Client: The target is a DUF503 domain-containing protein from a Chloroflexota bacterium: MTVVTVLTVELLIFESASLKDKRSVVRSVLQRTRNKFGVAAAEVDDQDDRTRAKLAFAAISSDSQISHANAQKVIEFLERERLDCQLGEVSTETFSL

The starting binder is an antibody Fv: VH: EVQLVESGGGLVQPGGSLRLSCAASGFTISSRSMSWVRQAPGKGLEWVATISRNPKFIYYLDSVKGRFTISRDSSKNTLYLQMNSLRAEDTAVYYCAPVINGAFEYWGQGTLVTVSS VL: DIQMTQSPSSLSASVGDRVTITCKASQNVYNLLAWYQQKPGKAPKTLIYLADILHTGVPSRFSGSGSGTDFTLTISSLQPEDFATYFCLQSDGEVMTFGQGTKVEIK

The predicted pose of the binder on its target:
Amino acid sequence: MTVVTVLTVELLIFESASLKDKRSVVRSVLQRTRNKFGVAAAEVDDQDDRTRAKLAFAAISSDSQISHANAQKVIEFLERERLDCQLGEVSTETFSL
Amino acid sequence: EVQLVESGGGLVQPGGSLRLSCAASGFTISSRSMSWVRQAPGKGLEWVATISRNPKFIYYLDSVKGRFTISRDSSKNTLYLQMNSLRAEDTAVYYCAPVINGAFEYWGQGTLVTVSS
Amino acid sequence: DIQMTQSPSSLSASVGDRVTITCKASQNVYNLLAWYQQKPGKAPKTLIYLADILHTGVPSRFSGSGSGTDFTLTISSLQPEDFATYFCLQSDGEVMTFGQGTKVEIK
Repeated sequence: MTVVTVLTVELLIFESASLKDKRSVVRSVLQRTRNKFGVAAAEVDDQDDRTRAKLAFAAISSDSQISHANAQKVIEFLERERLDCQLGEVSTETFSL
Repeated sequence: EVQLVESGGGLVQPGGSLRLSCAASGFTISSRSMSWVRQAPGKGLEWVATISRNPKFIYYLDSVKGRFTISRDSSKNTLYLQMNSLRAEDTAVYYCAPVINGAFEYWGQGTLVTVSS
Repeated sequence: DIQMTQSPSSLSASVGDRVTITCKASQNVYNLLAWYQQKPGKAPKTLIYLADILHTGVPSRFSGSGSGTDFTLTISSLQPEDFATYFCLQSDGEVMTFGQGTKVEIK
């Protein structure tokens, strides 16, 4: 059985002076979450908005508890993140394939 | 304008305790990760501790773990460092600073802690 | 812990010189690298964050570059007020780590 947990996250970027500042923050988050948690990660909306970003993450496993736990690790990482952003709306959905 | 004022430093004997305070203005202290950074006289900068925006995530320099406790009081907009079991090597100027985009973009003036007999 | 090694430990330079300071991380710190300037008796001042973004009010003669493990601070034309000690900081790890510092002195 293949299980995928999709995590969608809004980041609120408070002190961004430019789109370059936001893109640097978002690139850092995506690279680090991929490397540290082995998830797929992408910016999926609001690419031209200086004040927010929509990110999506996918955790794959044979067990829904494991795929959900991996998505939860990403949420906790974002909660402790030291970049000038705040975690906004968070949603998860798990799919059996 | 962001301002940070450290206080509570002083002379203390080894094994003693001090509590440092950092009064913040110009931002809400709970909206940022907050850190203590120290500098021994004539030496480089050393990170000491961070409390994240979510206060269950707290990190310490290994040499102070178990002896120092970082905390904050949002109603007073103040960061604290409780320092117990002080050692001579803890002698330093202590700065507080918010972490903004992975950096300490604002610094206070520092407060001197001297640990000697 | 992530170790940060600065080079050189000190240098002597003249007004107008190009100055380059490097910082090497013991593991990948991505772009989570900042540069600080400190003058004697003063708190540090932020120059650069996220490896290459100039902090507000910092003169454009300062620039940062690099990613991953190798980072550079450049002062394109050294000014009298730039004689100071410079530090890098990594903030990727749970433990943040400064480099040991680079003292820039008048020749």

Where does it sit?

Consultant: It covers helices bearing Asp21, Arg32, Lys36 and Arg80, and the loop from Arg82 to Asp84. All structures and binding effects here are computed, not measured, and may be mistaken. Numbering is sequential along each chain; H: and L: mark the antibody's heavy and light chains, and target residues have no prefix. The reference is the best design so far.

Client: What about proline in place of L:Leu50 and glutamate in place of L:Ser91?

Consultant: This variant is predicted to bind far worse, with no reliable pose. Originally, the leucine grazes Ser24, Val25 and Leu83, and the serine grazes Arg82. Proline may distort its loop, or glutamate may not fit.

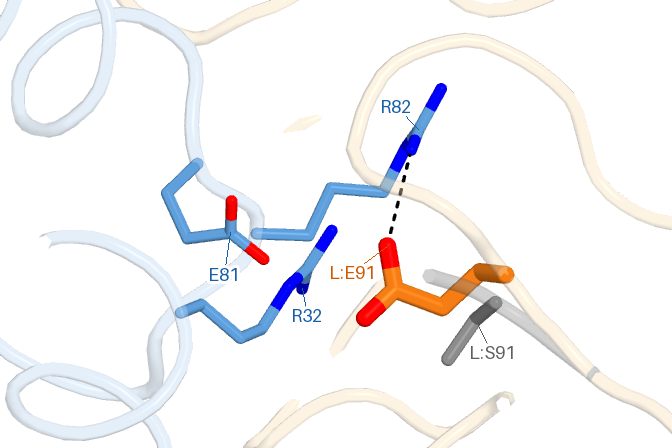
Glutamate in place of L:Ser91 near Arg32, Glu81 and Arg82, with the old side chain gray, the new orange and the target's residues blue. Throughout, dashed lines are the polar contacts of just the one model drawn; the text follows the consensus of the predictions, so the two can differ.

Client: And threonine in place of L:Leu50, lysine in place of L:Ser91 and glycine in place of L:Asp92?

Consultant: Together they are predicted to weaken binding greatly, leaving placement uncertain. Glycine cannot keep the aspartate's salt bridge to Lys36, and lysine may repel Arg82.

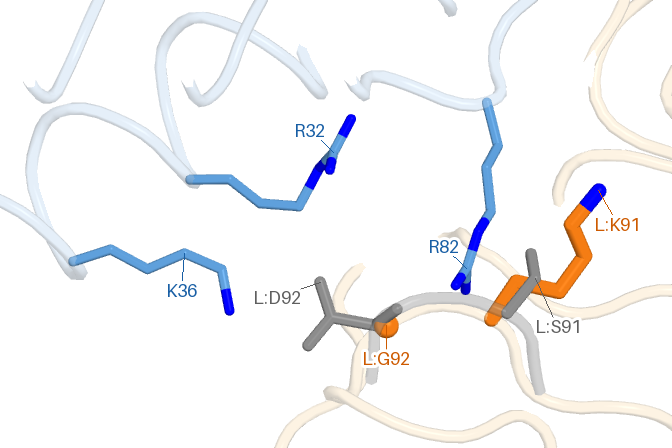
Lysine in place of L:Ser91 and glycine in place of L:Asp92, overlaid on the reference pose near Arg32, Lys36 and Arg82.

Client: Tyrosine in place of H:Phe57?

Consultant: Predicted binding hardly changes. The ring loses Glu76 but still rests against Arg80.

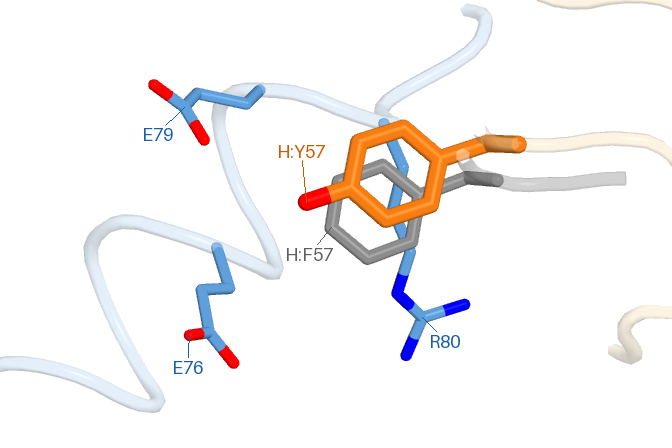
Tyrosine in place of H:Phe57, beside Glu76, Glu79 and Arg80.

Client: Phenylalanine in place of L:Tyr49?

Consultant: The mutation is computed to be neutral. This framework residue loses a faint, apparently dispensable contact with Asp21.

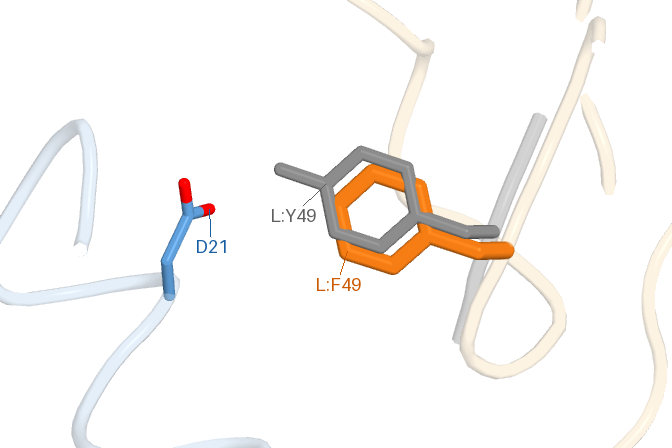
Phenylalanine in place of L:Tyr49, beside Asp21.

Client: How about glutamate in place of H:Phe57, phenylalanine in place of L:Leu50 and histidine in place of L:Ile53?

Consultant: The variant is predicted to bind similarly. Glutamate retains the Arg80 contact, phenylalanine settles against Ser24, Val25 and Leu83, and histidine keeps Asp21 while reaching Lys20 and hydrogen-bonding to Ser24. However, L:Asn31 loses its hydrogen bonds to Ser24 and Ser28, perhaps offsetting the gains.

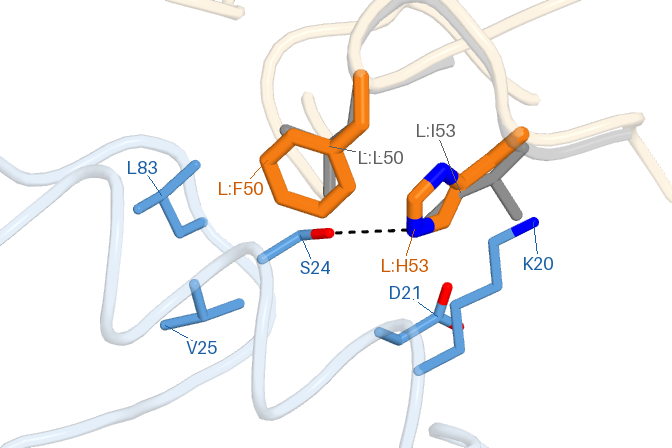
Phenylalanine in place of L:Leu50 and histidine in place of L:Ile53, near Lys20, Asp21, Ser24 and Val25.

Client: Phenylalanine in place of L:Tyr30, with aspartate in place of L:Asn31?

Consultant: Predicted binding stays level. The ring still lies along Gln31, Arg32 and Asn35, trading its Asn35 hydrogen bond for contact with Lys36. Aspartate bonds to Ser28 but not Ser24.

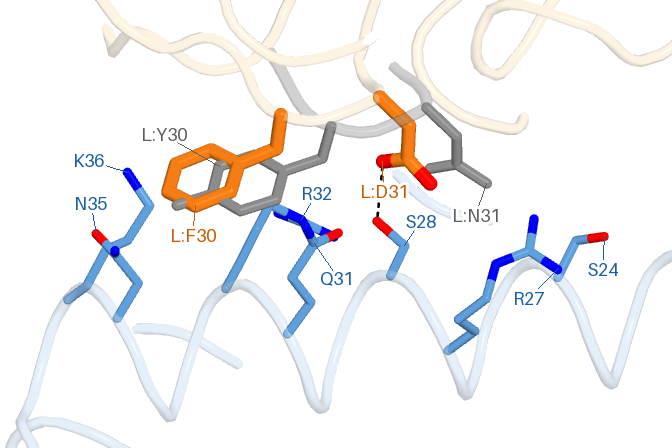
Phenylalanine in place of L:Tyr30 and aspartate in place of L:Asn31, near Ser28, Arg32 and Asn35.

Client: Threonine in place of L:Asn31?

Consultant: It is computed to make little difference. The hydrogen bonds to Ser24 and Ser28 vanish, suggesting that water serves those serines about equally well.

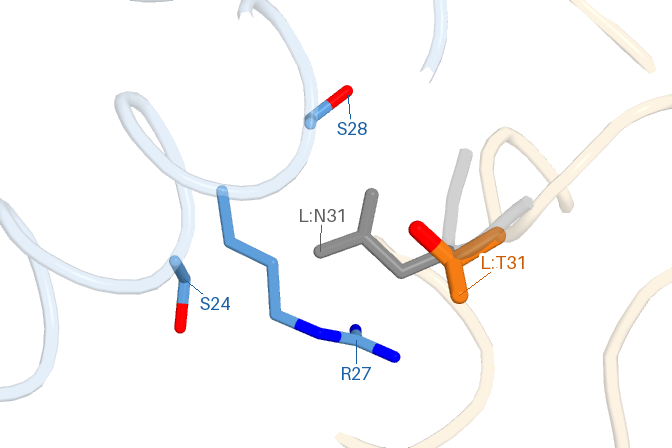
Threonine in place of L:Asn31, beside Ser24, Arg27 and Ser28.

Client: Tyrosine in place of H:Ile100?

Consultant: This is predicted to strengthen binding and becomes the reference. In CDR-H3, isoleucine lies against Asp84, whereas tyrosine only skims Arg82 and Asp84; H:Phe57 also loses Glu76. These contacts do not explain the gain.

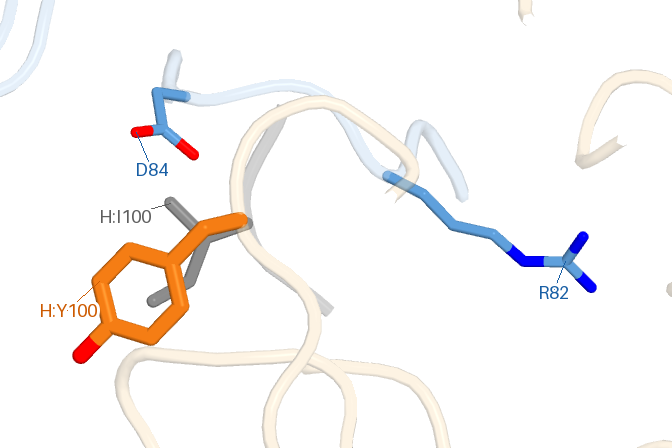
Tyrosine in place of H:Ile100, beside Arg82 and Asp84.

Client: On that background, tyrosine in place of H:Phe57?

Consultant: Again, predicted binding is essentially unchanged. Either ring leans on Arg80, so the hydroxyl seems to add little.

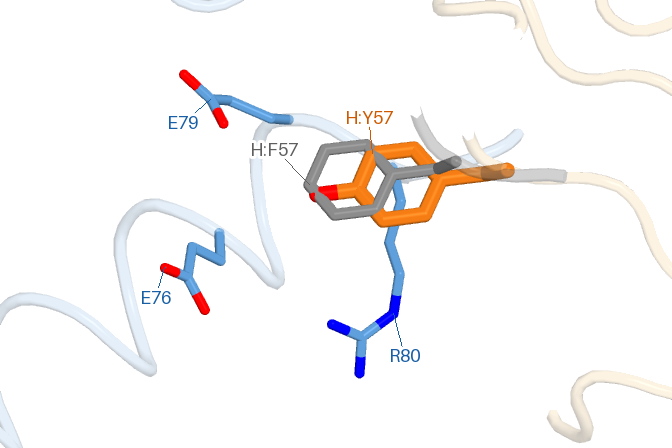
Tyrosine in place of H:Phe57, near Glu76, Glu79 and Arg80.

Client: What of leucine in place of H:Tyr100, lysine in place of L:Leu50 and tyrosine in place of L:Asp92?

Consultant: The combination is computed to be highly unfavorable, and no dependable pose emerges. It removes the newly adopted ring and the acid paired with Lys36, while putting charge near hydrophobic Val25 and Leu83. Any of these could contribute.

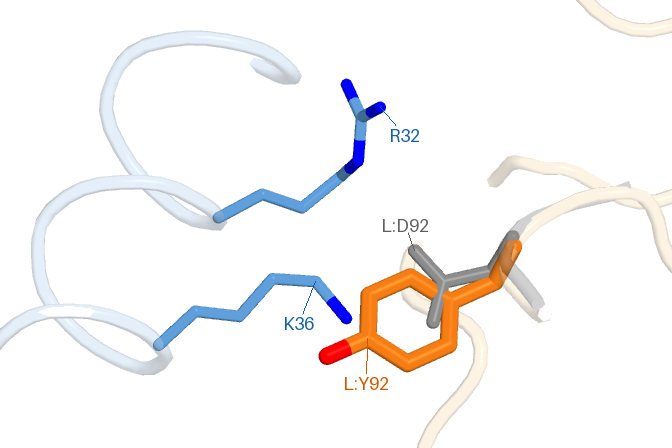
Tyrosine in place of L:Asp92, overlaid on the reference pose near Arg32 and Lys36.

Client: Phenylalanine in place of H:Arg53 and glutamine in place of L:Tyr30?

Consultant: The pair is predicted to diminish binding sharply, with the pose unresolved. Phenylalanine cannot reproduce arginine's hydrogen bonds to the Glu81 and Cys85 backbone, and glutamine lacks the ring that covers Gln31, Arg32 and Asn35. Either loss might be responsible.

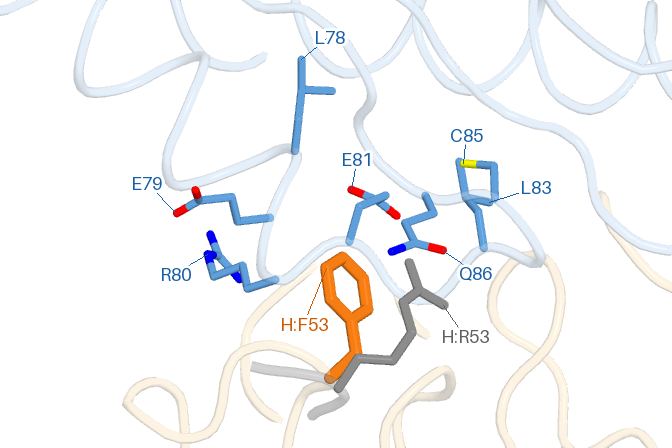
Phenylalanine in place of H:Arg53, near Glu81, Cys85 and Gln86.

Client: Tyrosine in place of H:Phe57, isoleucine in place of H:Tyr100 and glycine in place of L:Glu94?

Consultant: This variant is predicted to bind much worse. Tyrosine adds contact with Glu79, isoleucine skims Arg82 and Asp84, and glycine keeps the backbone bond to Arg82. Despite light-chain gains at Asp21 and Ser24, Asp84 loses its salt bridge with H:Arg32 and its bond to the H:Asn101 backbone, and Arg82 loses its backbone bond with H:Gly102. A loosened hold on this loop may be the cause.

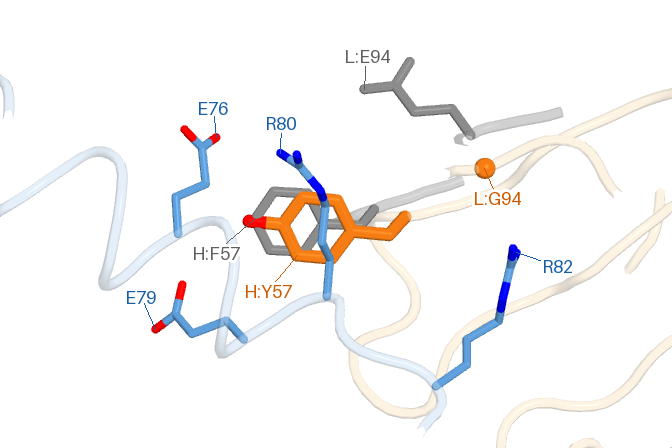
Tyrosine in place of H:Phe57 and glycine in place of L:Glu94, near Glu79, Arg80 and Arg82.

Client: Tyrosine in place of H:Phe57, leucine in place of H:Asn101 and glutamate in place of L:Asp92?

Consultant: These are predicted to boost binding, and all enter the reference. Tyrosine adds Glu79, while leucine trades asparagine's hydrogen bonds with Asp84 for packing against Asp21 and Val25. The longer glutamate forms salt bridges with Arg32 as well as Lys36. Meanwhile, H:Arg53 shifts from Glu81 to Asp84, and H:Tyr100 hydrogen-bonds to Asp21. Both hydrophobic contact and charge pairing plausibly help, but neither is isolated.

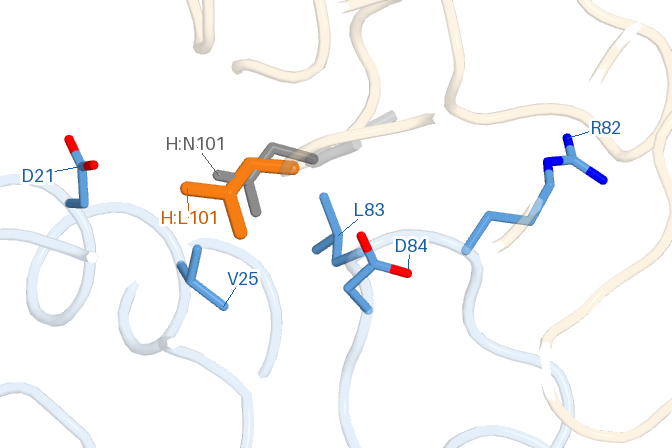
Leucine in place of H:Asn101, near Asp21, Val25 and Asp84.

Client: Asparagine in place of H:Tyr100?

Consultant: Little change in binding is predicted. Asparagine gives up the Asp21 bond and merely brushes Glu15 and Asp84, while H:Leu101 loses Val25. The ring appears dispensable in this background.

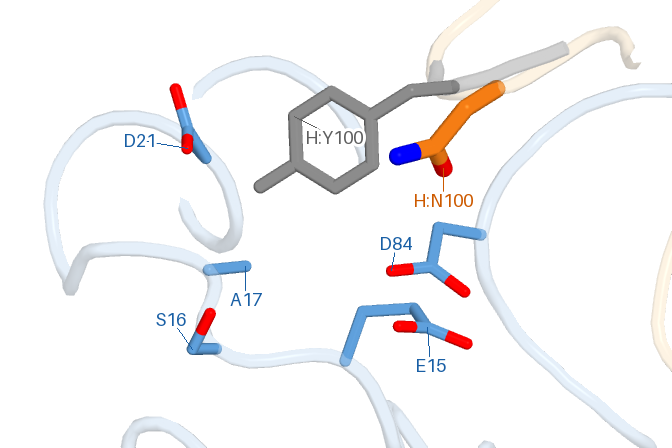
Asparagine in place of H:Tyr100, near Glu15, Asp21 and Asp84.

Client: Histidine in place of H:Tyr57?

Consultant: It is predicted to bind about equally well. Histidine stays against Arg80 and hydrogen-bonds to the Glu79 backbone, while H:Arg53 loses its bond to the Asp84 backbone, possibly an even trade.

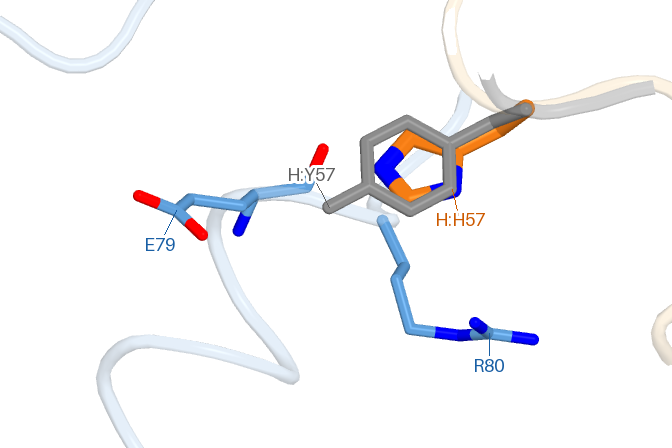
Histidine in place of H:Tyr57, beside Glu79 and Arg80.

Client: Proline in place of H:Val99, glycine in place of L:Tyr30 and glutamine in place of L:Glu92?

Consultant: They are predicted to weaken binding severely, and the pose is uncertain. Glycine removes the ring lying on the helix, glutamine removes the charge facing Arg32 and Lys36, and proline may bend CDR-H3 near Asp84. Their effects cannot be separated.

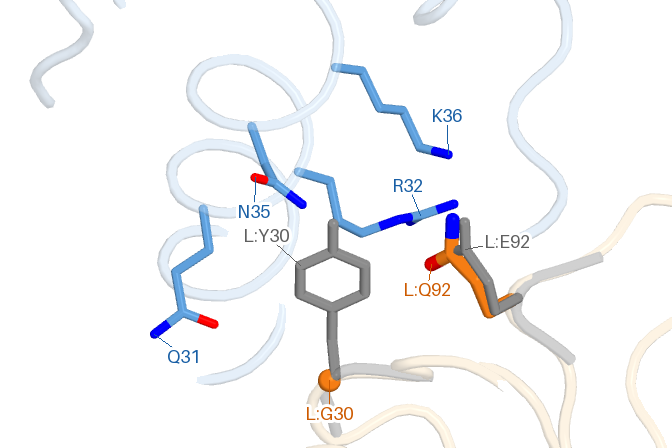
Glutamine in place of L:Glu92 and glycine in place of L:Tyr30, overlaid on the reference pose near Gln31, Arg32, Asn35 and Lys36.

Client: Asparagine in place of L:Gly93?

Consultant: The computed effect is neutral. The hydrogen bond to Arg82 uses this position's backbone and survives. Elsewhere, bonds to Glu79 and Arg82 appear as others to Asp84 and Ser24 disappear.

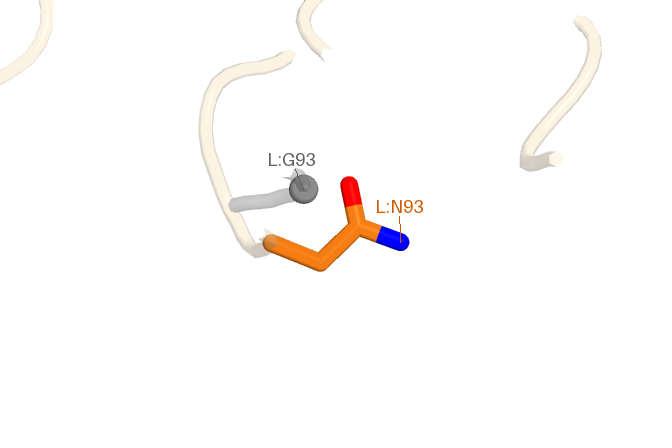
Asparagine in place of L:Gly93, with no target residue close enough to draw.

Client: Glycine in place of H:Val99 and glutamate in place of L:Val95?

Consultant: The pair is computed to be favorable and is carried forward. Both valines graze Arg82, and H:Val99 also Asp84; afterward, glycine brushes Asp84 and glutamate Arg82, while H:Tyr100 gains packing against Phe14. Glycine may let CDR-H3 settle differently, and glutamate may complement the nearby positive charge, but neither is tested alone.

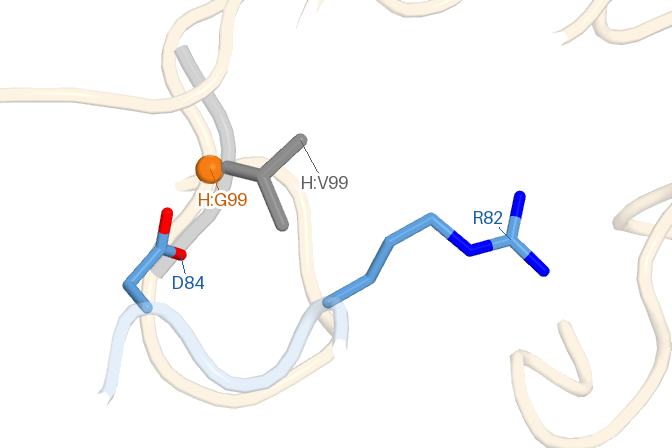
Glycine in place of H:Val99, beside Arg82 and Asp84.

Client: Which design is best overall?

Consultant: That last variant, which is predicted to bind far better than the start. It carries H:Tyr57, H:Gly99, H:Tyr100, H:Leu101, L:Glu92 and L:Glu95: VH: EVQLVESGGGLVQPGGSLRLSCAASGFTISSRSMSWVRQAPGKGLEWVATISRNPKYIYYLDSVKGRFTISRDSSKNTLYLQMNSLRAEDTAVYYCAPGYLGAFEYWGQGTLVTVSS VL: DIQMTQSPSSLSASVGDRVTITCKASQNVYNLLAWYQQKPGKAPKTLIYLADILHTGVPSRFSGSGSGTDFTLTISSLQPEDFATYFCLQSEGEEMTFGQGTKVEIK

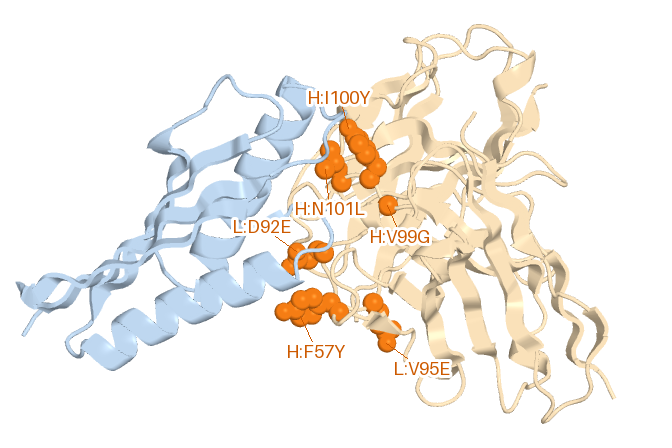
The final complex, with the target pale blue, the binder pale orange and side chains differing from the start as orange spheres.

Client: What does this target want from a binder?

Consultant: Along the helices, the predictions favor an acid at L:92 facing Arg32 and Lys36, an aromatic ring at L:30, and hydrophobic side chains at L:50 and H:101, near Ser24 and Val25. In the target's loop, H:Ser33 and H:Arg53 hydrogen-bond to Asp84, while the backbone at L:93 and L:94 holds Arg82. Tyrosine at H:100 reaches Phe14 and Asp21, though its benefit seems to depend on context, and glycine at H:99 is favored together with glutamate at L:95. Positions H:57, L:31, L:49 and L:93 tolerate the substitutions tried.

The predictions argue against removing the L:92 charge, the L:30 ring, H:Arg53 or L:Glu94, and against charge at L:91, proline at H:99, or proline and polar residues at L:50. Each warning comes from combined mutations, so individual blame remains an inference.